Designing an antibody against a bacterial glutaredoxin

The target is a bacterial glutaredoxin: MASVIIYTTNSCPYCKAAKNLLHSKGIPYQEINVEEDQTKRKWLTQVTGQRTVPQIFINDKSIGGFQELSELDQEGKLDGMLV

The starting binder is an antibody Fv: VH: QVQLLESGAELARPGASVKLSCKASGYTFTDHAMQWVRQRPGQGLEWIGAIIPENGKTRYSQKFKGKATLTADTSSSTASMQLSSLASEDSAVYYCARFRGKDHYWGQGTSVTVSS VL: DIQMTQSPSSLSASLGGKVTITCKANQDVYLLVAWYQHKPGKGPRLLIYYADNLGSGISSRFSGSGSGRDYSFSISNLEPEDAATYYCLQRKNSTGTFGGGTKLEIK

A model of the two together, with the target as the first chain:
């Protein structure tokens, strides 16, 4: 079973798009809102090299944001991920 | 290094079919979708469609449904496009391409000429 | 199919100058926009991906921006080698659409 974690903030359109994509594929995920968590946002920047949300991890590996998730779907990589 | 090597130039009569091939190397063929693009003389780039080699799933531009058929042979790491019912407007250079993030790769292009 | 309206269709500019090209989609494409350079006899070259990220080995003279339906691409400090045709490409929903292209001439 793959583990999916998405880090988000409030009022984040690409976070909503990412969650909608995961939902449409039937992929369960844990959401961690970092709006008021400065320490977690700094940690995300360190491990991903990016300051943006969403930040998505699959099996503890950073895959990036919505655009990267969308490309994984376009390559057929989400369809078999949790099987 | 990633390479996409396309088949040689094609000359065809109107109404015929041709099959273009694109042999991939330097990466795991089943990990990436293969895109097809054409450019008619003096015209811009047109996206034709894409295939996912692992499962054979395809997507087409509406314009090319019924014109193009995409297939993939995982044993030879080769993607193919068949163009049917050729007309003079199908004369073009046809590219295979692989798009992901910052890493986009293109074949050298295959010229197709349709003449009576 | 998603439409991409690219403008202008051609332009001419001086060495050292700056140009801006735009693409407008008929629906939100969520930054899934790339910009290509294409010269006769060569394959297309990726310049910008995800609307504003530089491709591998691409000079910072090239830049992109935009969101929603509206995207822009710019070249600063124009060089003779920048004479080419430029295209936007959208890739939403496993589809693709190129803009109509912009032919850039350097005087």
């Amino acid at each position: 079973m793959a583990s999916v974690i998405i880090y988000t903030t409030n009022s984040c359109p690409y976070c909503k798009a990412a969650k909608n994509l995961l939902h449409s594929k039937g992929i369960p995920y844990q959401e961690i809102n970092v709006e008021e968590d400065q320490t977690k946002r700094k940690w995300l920047t360190q491990v991903t090299g990016q300051r943006t949300v969403p930040q998505i991890f699959i099996n503890d590996k950073s895959i990036g944001g919505f655009q990267e998730l969308s490309e994984l779907d376009q390559e057929g990589k989400l369809d078999g991920m949790l099987v | 290094q990633v390479q996409l090597l396309e088949s040689g130039a094609e000359l065809a009569r109107p109404g015929a079919s041709v099959k273009l091939s694109c042999k991939a190397s330097g990466y795991t063929f089943t990990d990436h979708a293969m895109q097809w693009v054409r450019q008619r003389p003096g015209q811009g780039l047109e996206w034709i469609g894409a295939i996912i080699p692992e499962n054979g799933k395809t997507r087409y531009s509406q314009k090319f449904k019924g014109k193009a058929t995409l297939t993939a042979d995982t044993s030879s790491s080769t993607a193919s496009m068949q163009l049917s019912s050729l007309a003079s407007e199908d004369s073009a250079v046809y590219y295979c391409a692989r798009f992901r993030g910052k890493d986009h790769y293109w074949g050298q292009g295959t010229s197709v000429t349709v003449s009576s | 199919d998603i439409q991409m309206t690219q403008s202008p269709s051609s332009l001419s500019a001086s060495l050292g100058g700056k140009v801006t090209i735009t693409c407008k989609a008929n629906q939100d494409v969520y930054l899934l926009v790339a910009w290509y350079q294409h010269k006769p006899g060569k394959g297309p070259r990726l310049l910008i991906y995800y609307a504003d990220n530089l491709g591998s080995g691409i000079s910072s003279r090239f830049s992109g921006s935009g969101s929603g339906r509206d995207y822009s691409f710019s070249i600063s400090n124009l060089e003779p080698e920048d004479a080419a045709t430029y295209y936007c490409l959208q890739r939403k929903n496993s589809t693709g659409t190129f803009g109509g292209g912009t032919k850039l001439e350097i005087k």

The site is mostly helical, with an aromatic patch at target Y14 and F66 and a polar stretch that includes target Q67, E68, E71, Q74, E75 and K77. Binder residues carry the prefix VH or VL, and those without one belong to the target. Numbering is sequential along each chain.

All structures and outcomes here are computed predictions, not measurements. Each candidate is built on, and compared with, the best design so far, called the baseline.

Q: Does VH D31H disrupt association with the target?

A: Yes, severe disruption is predicted. The aspartate in CDR-H1 forms a salt bridge with K77, which a mostly neutral histidine probably cannot sustain. The candidate has no reliable bound structure, so that explanation is an inference. The baseline stays.

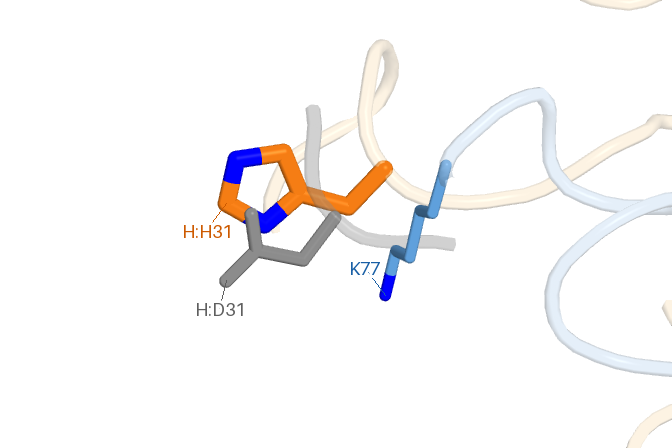
VH D31H is shown beside K77, with the old side chain gray, the new one orange and target residues blue. Dashes in these pictures mark polar contacts in a single prediction; a bond that most other predictions lack is treated as absent in the text.

Q: Were the binder to carry VH I52R, how would it fare?

A: Likely far worse than the baseline. The CDR-H2 isoleucine rests against E75. Arginine might seem a natural partner for glutamate, but no dependable complex emerges, perhaps because the space suits a compact side chain.

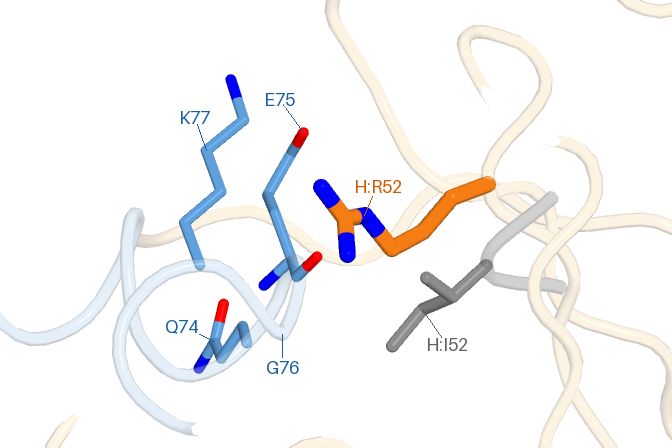
VH I52R is shown with target Q74, E75, G76 and K77.

Q: Would VH I52K make the binder better?

A: Probably not; it looks much worse, and its placement is uncertain. Lysine is slimmer than arginine, yet it too puts a flexible, charged chain where a branched hydrocarbon meets E75.

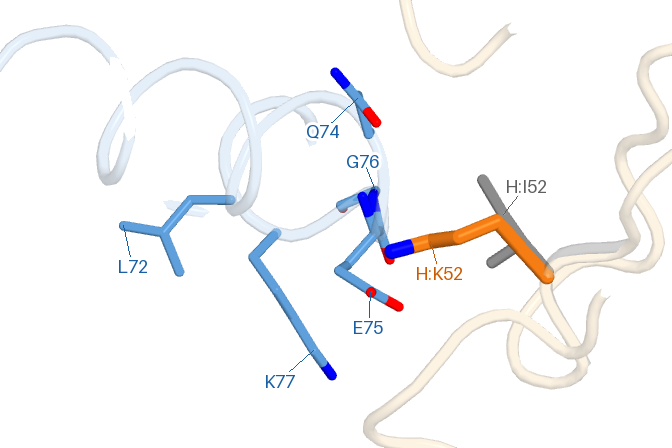
VH I52K is overlaid on the baseline pose near target Q74 through K77.

Q: Compared with the baseline, does VH H32G with VH I52W improve binding?

A: No, predicted binding declines sharply. VH H32 only grazes E75, while VH I52 lies against it. Glycine may loosen CDR-H1 and tryptophan may crowd the contact, but the complex is unresolved and neither replacement can be blamed alone.

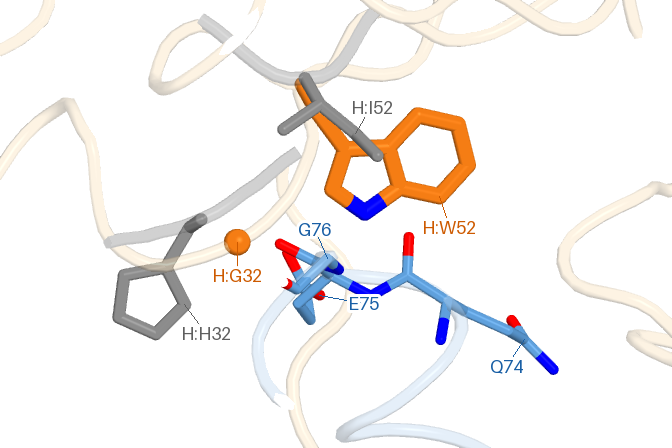
VH H32G and VH I52W are overlaid on the baseline pose beside target Q74, E75 and G76.

Q: Is VH E54D bad news for binding?

A: No, the predicted news is neutral. The CDR-H2 glutamate makes a salt bridge to K77, whereas the shorter aspartate holds no lasting contact, suggesting that this bridge adds little. The baseline keeps glutamate.

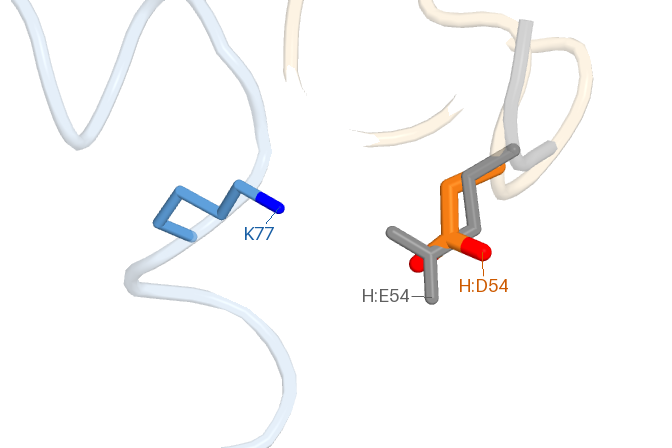
VH E54D is shown with target K77.

Q: What is the binding outcome of VH A33H?

A: Greatly impaired binding is predicted, with no settled pose. VH A33 makes a backbone hydrogen bond with E75. That close approach may leave too little room for a histidine ring.

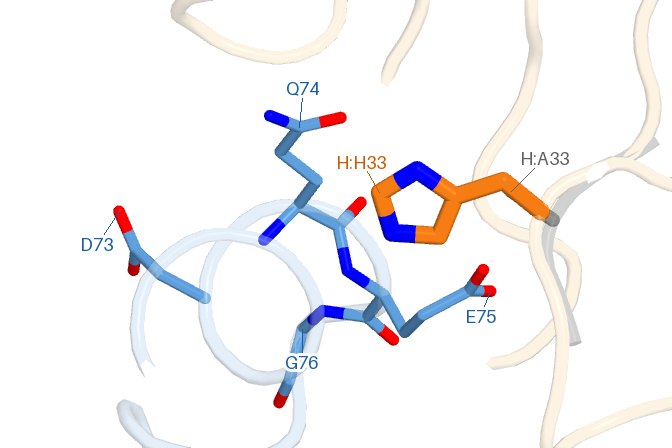
VH A33H is overlaid on the baseline pose near target D73 through G76.

Q: Does VL L31V disrupt association?

A: Yes, modelled association suffers badly. This CDR-L1 leucine touches Y14 and Q67. Valine is shorter and branches nearer the backbone, which might disturb the loop, though without a trustworthy structure the size of the loss is unexplained.

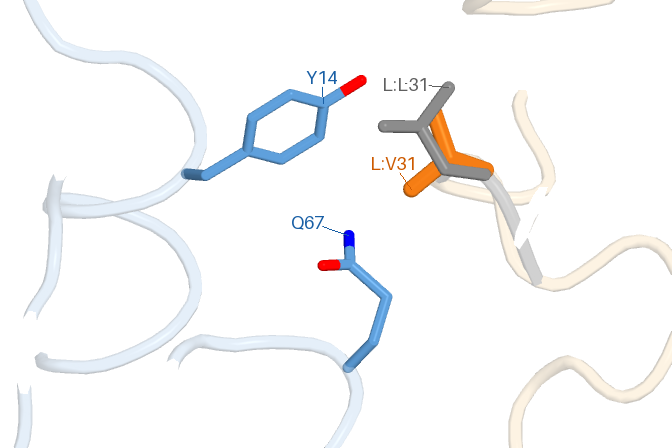
VL L31V is overlaid on the baseline pose beside target Y14 and Q67.

Q: How would the binder fare with VH I52L?

A: Likely far worse than the baseline, with no clear docking position. Leucine preserves size and hydrophobicity while moving the branch point. Taken with the other replacements here, this suggests that the fit against E75 depends on isoleucine's particular shape.

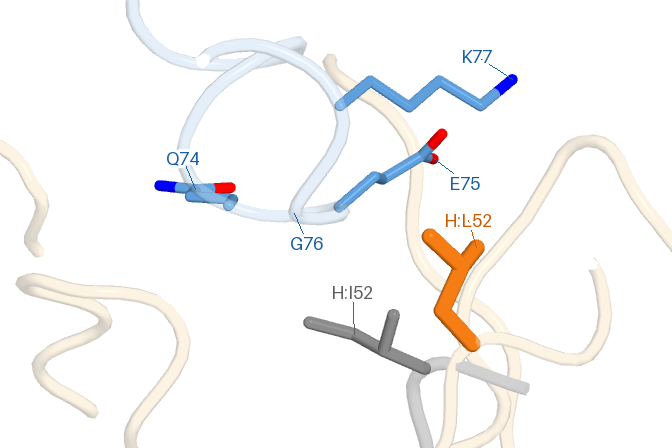
VH I52L is shown with target Q74 through K77.

Q: Would VH R100T make the binder better?

A: Probably not; it looks worse. The CDR-H3 arginine leans on E75, and threonine keeps that contact while adding a hydrogen bond. Elsewhere, VL Y30 gains contact with A17 and VL L32 with F66. However, VH I52 leaves E75, and Q67 loses both its packing with VL L31 and its backbone hydrogen bond with VL Y30. The losses seem to outweigh the gains, and arginine stays.

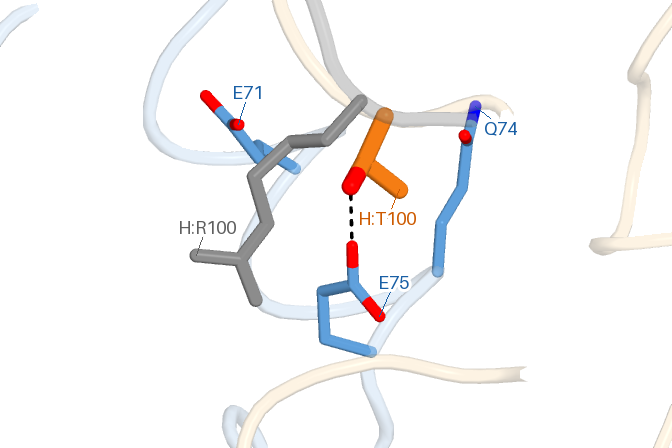
VH R100T is shown near target E71, Q74 and E75, with the old binder overlaid on the new pose.

Q: Does pairing VL R91L with VL K92L improve on the baseline?

A: No, computed binding falls steeply, leaving no credible pose. In CDR-L3, VL R91 hydrogen-bonds to Q74 through backbone and side-chain contacts, while VL K92 merely brushes it. Leucine side chains cannot form hydrogen bonds, a plausible cost, although the two effects are not separated.

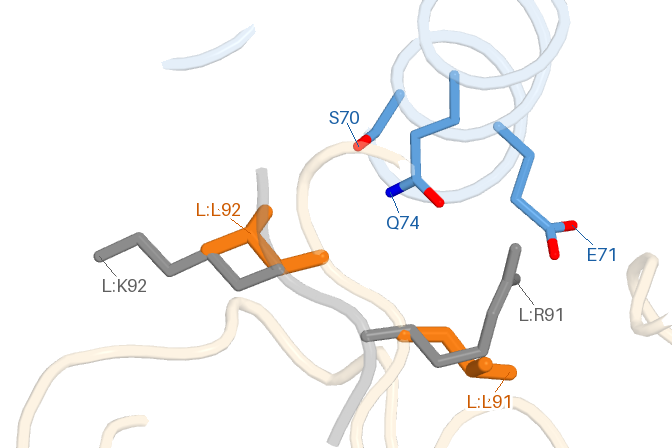
VL R91L and VL K92L are overlaid on the baseline pose near target S70, E71 and Q74.

Q: Is VH R100D bad news for binding?

A: Yes, binding is expected to suffer heavily. No reliable complex is available, but putting aspartate where arginine meets E75 probably brings repulsion from this acidic stretch.

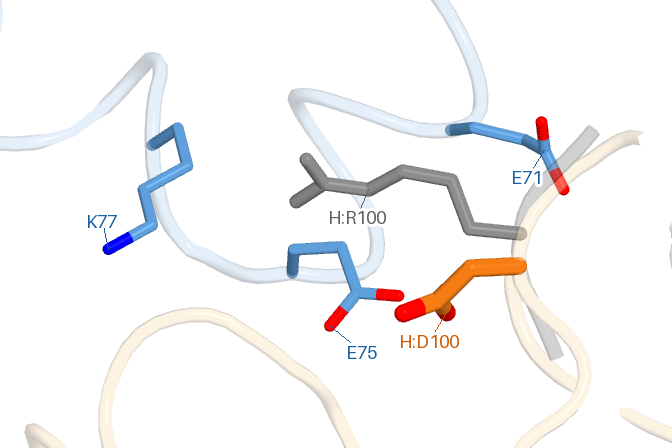
VH R100D is overlaid on the baseline pose near target E71, E75 and K77.

Q: How should we characterise VL R91N?

A: As strongly impaired in predicted binding, with its orientation in doubt. Asparagine can form hydrogen bonds, but may be too short to reproduce arginine's hold on Q74.

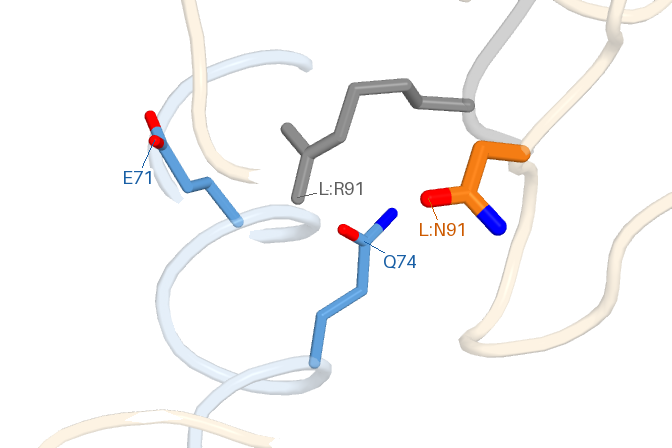
VL R91N is shown with target E71 and Q74.

Q: Do VH R100E and VL L32F together disrupt association?

A: Yes, the prediction is a major disruption, with no convincing complex. In the baseline, VH R100 sits against E75 and VL L32 against Q67. Glutamate may repel E75 and phenylalanine may be too bulky; either or both could be responsible. The starting design remains the baseline.

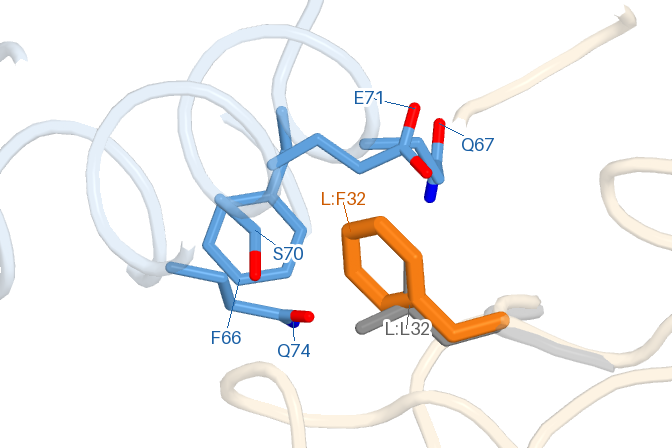
VL L32F is overlaid on the baseline pose near target F66, Q67, S70, E71 and Q74.

Q: Were the binder to carry VL Y50R, how would it fare?

A: Likely better than the baseline. The CDR-L2 tyrosine lies across Q67, E68 and E71 and hydrogen-bonds to E71. Arginine keeps the Q67 contact and forms salt bridges with both glutamates, so matching their charge probably explains the gain.

Elsewhere, VH D31 gains a backbone hydrogen bond with K77, VH H32 settles against E75, and VH N55 hydrogen-bonds to D79, while VH G101 loses its backbone bond with E71. This candidate becomes the baseline.

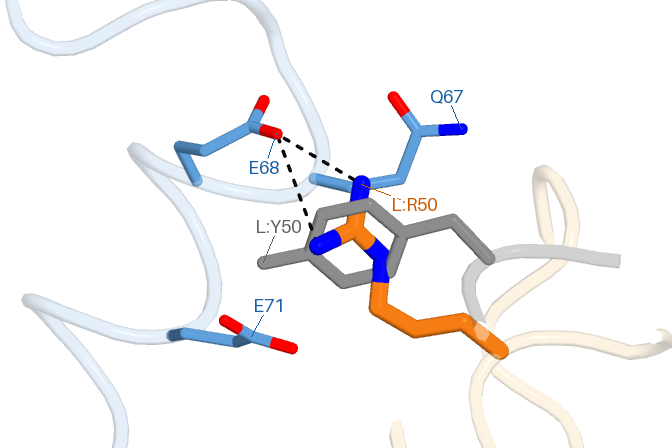
VL Y50R is shown with target Q67, E68 and E71.

Q: Would VH F99L with VL L31S make the binder better?

A: Probably, yes, although both positions lose contact. VH position 99 gives up a faint touch on E75, and VL position 31 goes from resting on Y14 to skimming Y14 and Q67.

Around them, VH A33 gains packing against E75, VL Y30 gains a backbone hydrogen bond with Y14, and VH K57 is no longer close to the like-charged K25. Against that, VH D31 loses its salt bridge to K77, VH H32 eases off E75, and VH R100 comes near the positive K77. These mixed shifts offer no single explanation, and neither replacement earns the credit alone. Both enter the baseline.

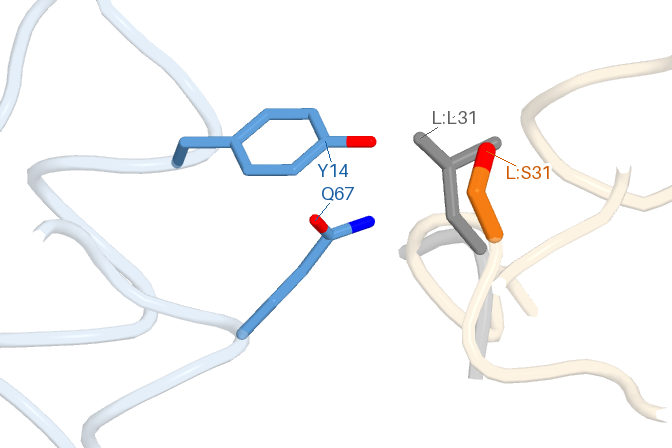
VL L31S is shown with target Y14 and Q67.

Q: Compared with this baseline, does VL Y30R improve binding?

A: No, predicted binding drops a long way. The tyrosine nestles against Y14, A17 and F66, with backbone hydrogen bonds to Y14 and Q67. The arginine candidate cannot be placed reliably, presumably because this largely nonpolar patch suits a ring better than a charge. Tyrosine stays.

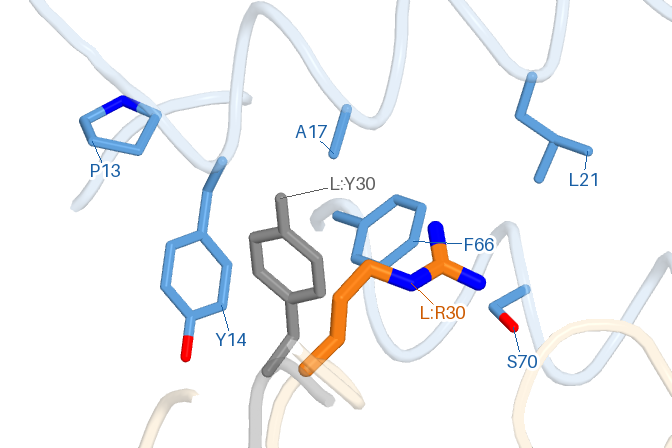
VL Y30R is overlaid on the baseline pose among target residues including Y14, A17 and F66.

Q: Is VH H32K bad news for binding?

A: Yes, modelled binding suffers greatly, and the pose is undetermined. The histidine has only slight contact with E75, so direct contacts do not explain the loss. It may help shape CDR-H1, and the baseline retains it.

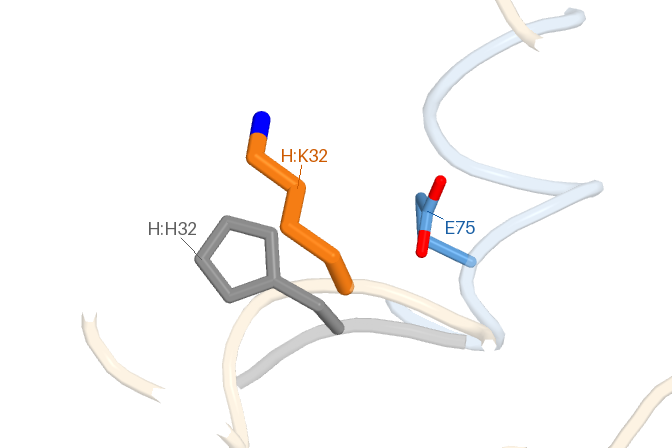
VH H32K is shown with target E75.

Q: What is the binding outcome of VL S31R?

A: Improved binding is predicted. Like serine, arginine only skims Y14 and Q67, so its own contacts do not account for the gain. VL K92 now rests against F66, hinting at an indirect effect. The replacement is kept.

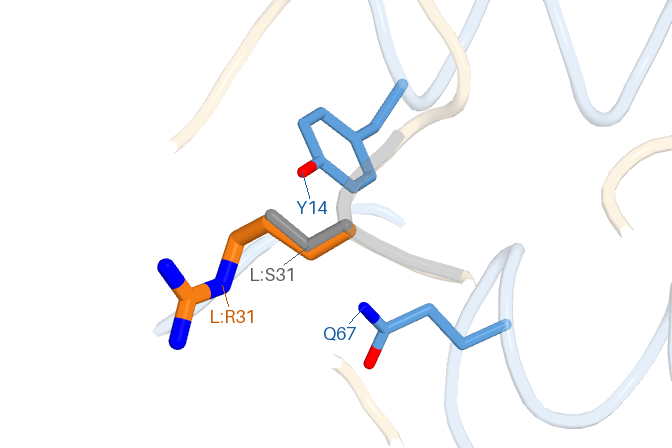
VL S31R is shown with target Y14 and Q67.

The best design overall carries VH F99L, VL L31R and VL Y50R, and is predicted to be far better than the start: VH: QVQLLESGAELARPGASVKLSCKASGYTFTDHAMQWVRQRPGQGLEWIGAIIPENGKTRYSQKFKGKATLTADTSSSTASMQLSSLASEDSAVYYCARLRGKDHYWGQGTSVTVSS VL: DIQMTQSPSSLSASLGGKVTITCKANQDVYRLVAWYQHKPGKGPRLLIYRADNLGSGISSRFSGSGSGRDYSFSISNLEPEDAATYYCLQRKNSTGTFGGGTKLEIK

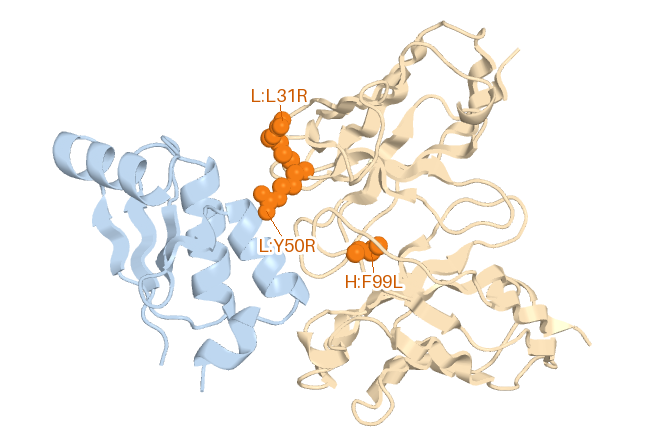
The final complex shows the target in pale blue and the binder in pale orange, with side chains that differ from the start as orange spheres.

What, then, does this target want? The predictions favor an aromatic ring at VL position 30 against Y14, A17 and F66, arginine at VL position 50 to pair with E68 and E71, and the long hydrogen-bond donor VL R91 at Q74. Around E75, they favor small VH A33, the precise shape of VH I52, and VH R100 over threonine or an acid. They also favor keeping VH D31 beside K77 and its neighbor VH H32.

In the final model, VL L32 adds packing against Q67 and E71, VL K92 meets F66 and S70, and VH N55 and VH K57 engage D79, though none is tested alone. VL position 31 accepts quite different side chains, with arginine preferred to serine, but valine fares poorly.

The predictions discourage bulk at VH position 33, negative charge at VH position 100 and shorter side chains at VL position 91. Nor do they reward positive charge simply because a glutamate is nearby, as VH positions 32 and 52 show. They favor it most clearly where it reaches the acidic pair while preserving the surrounding packing.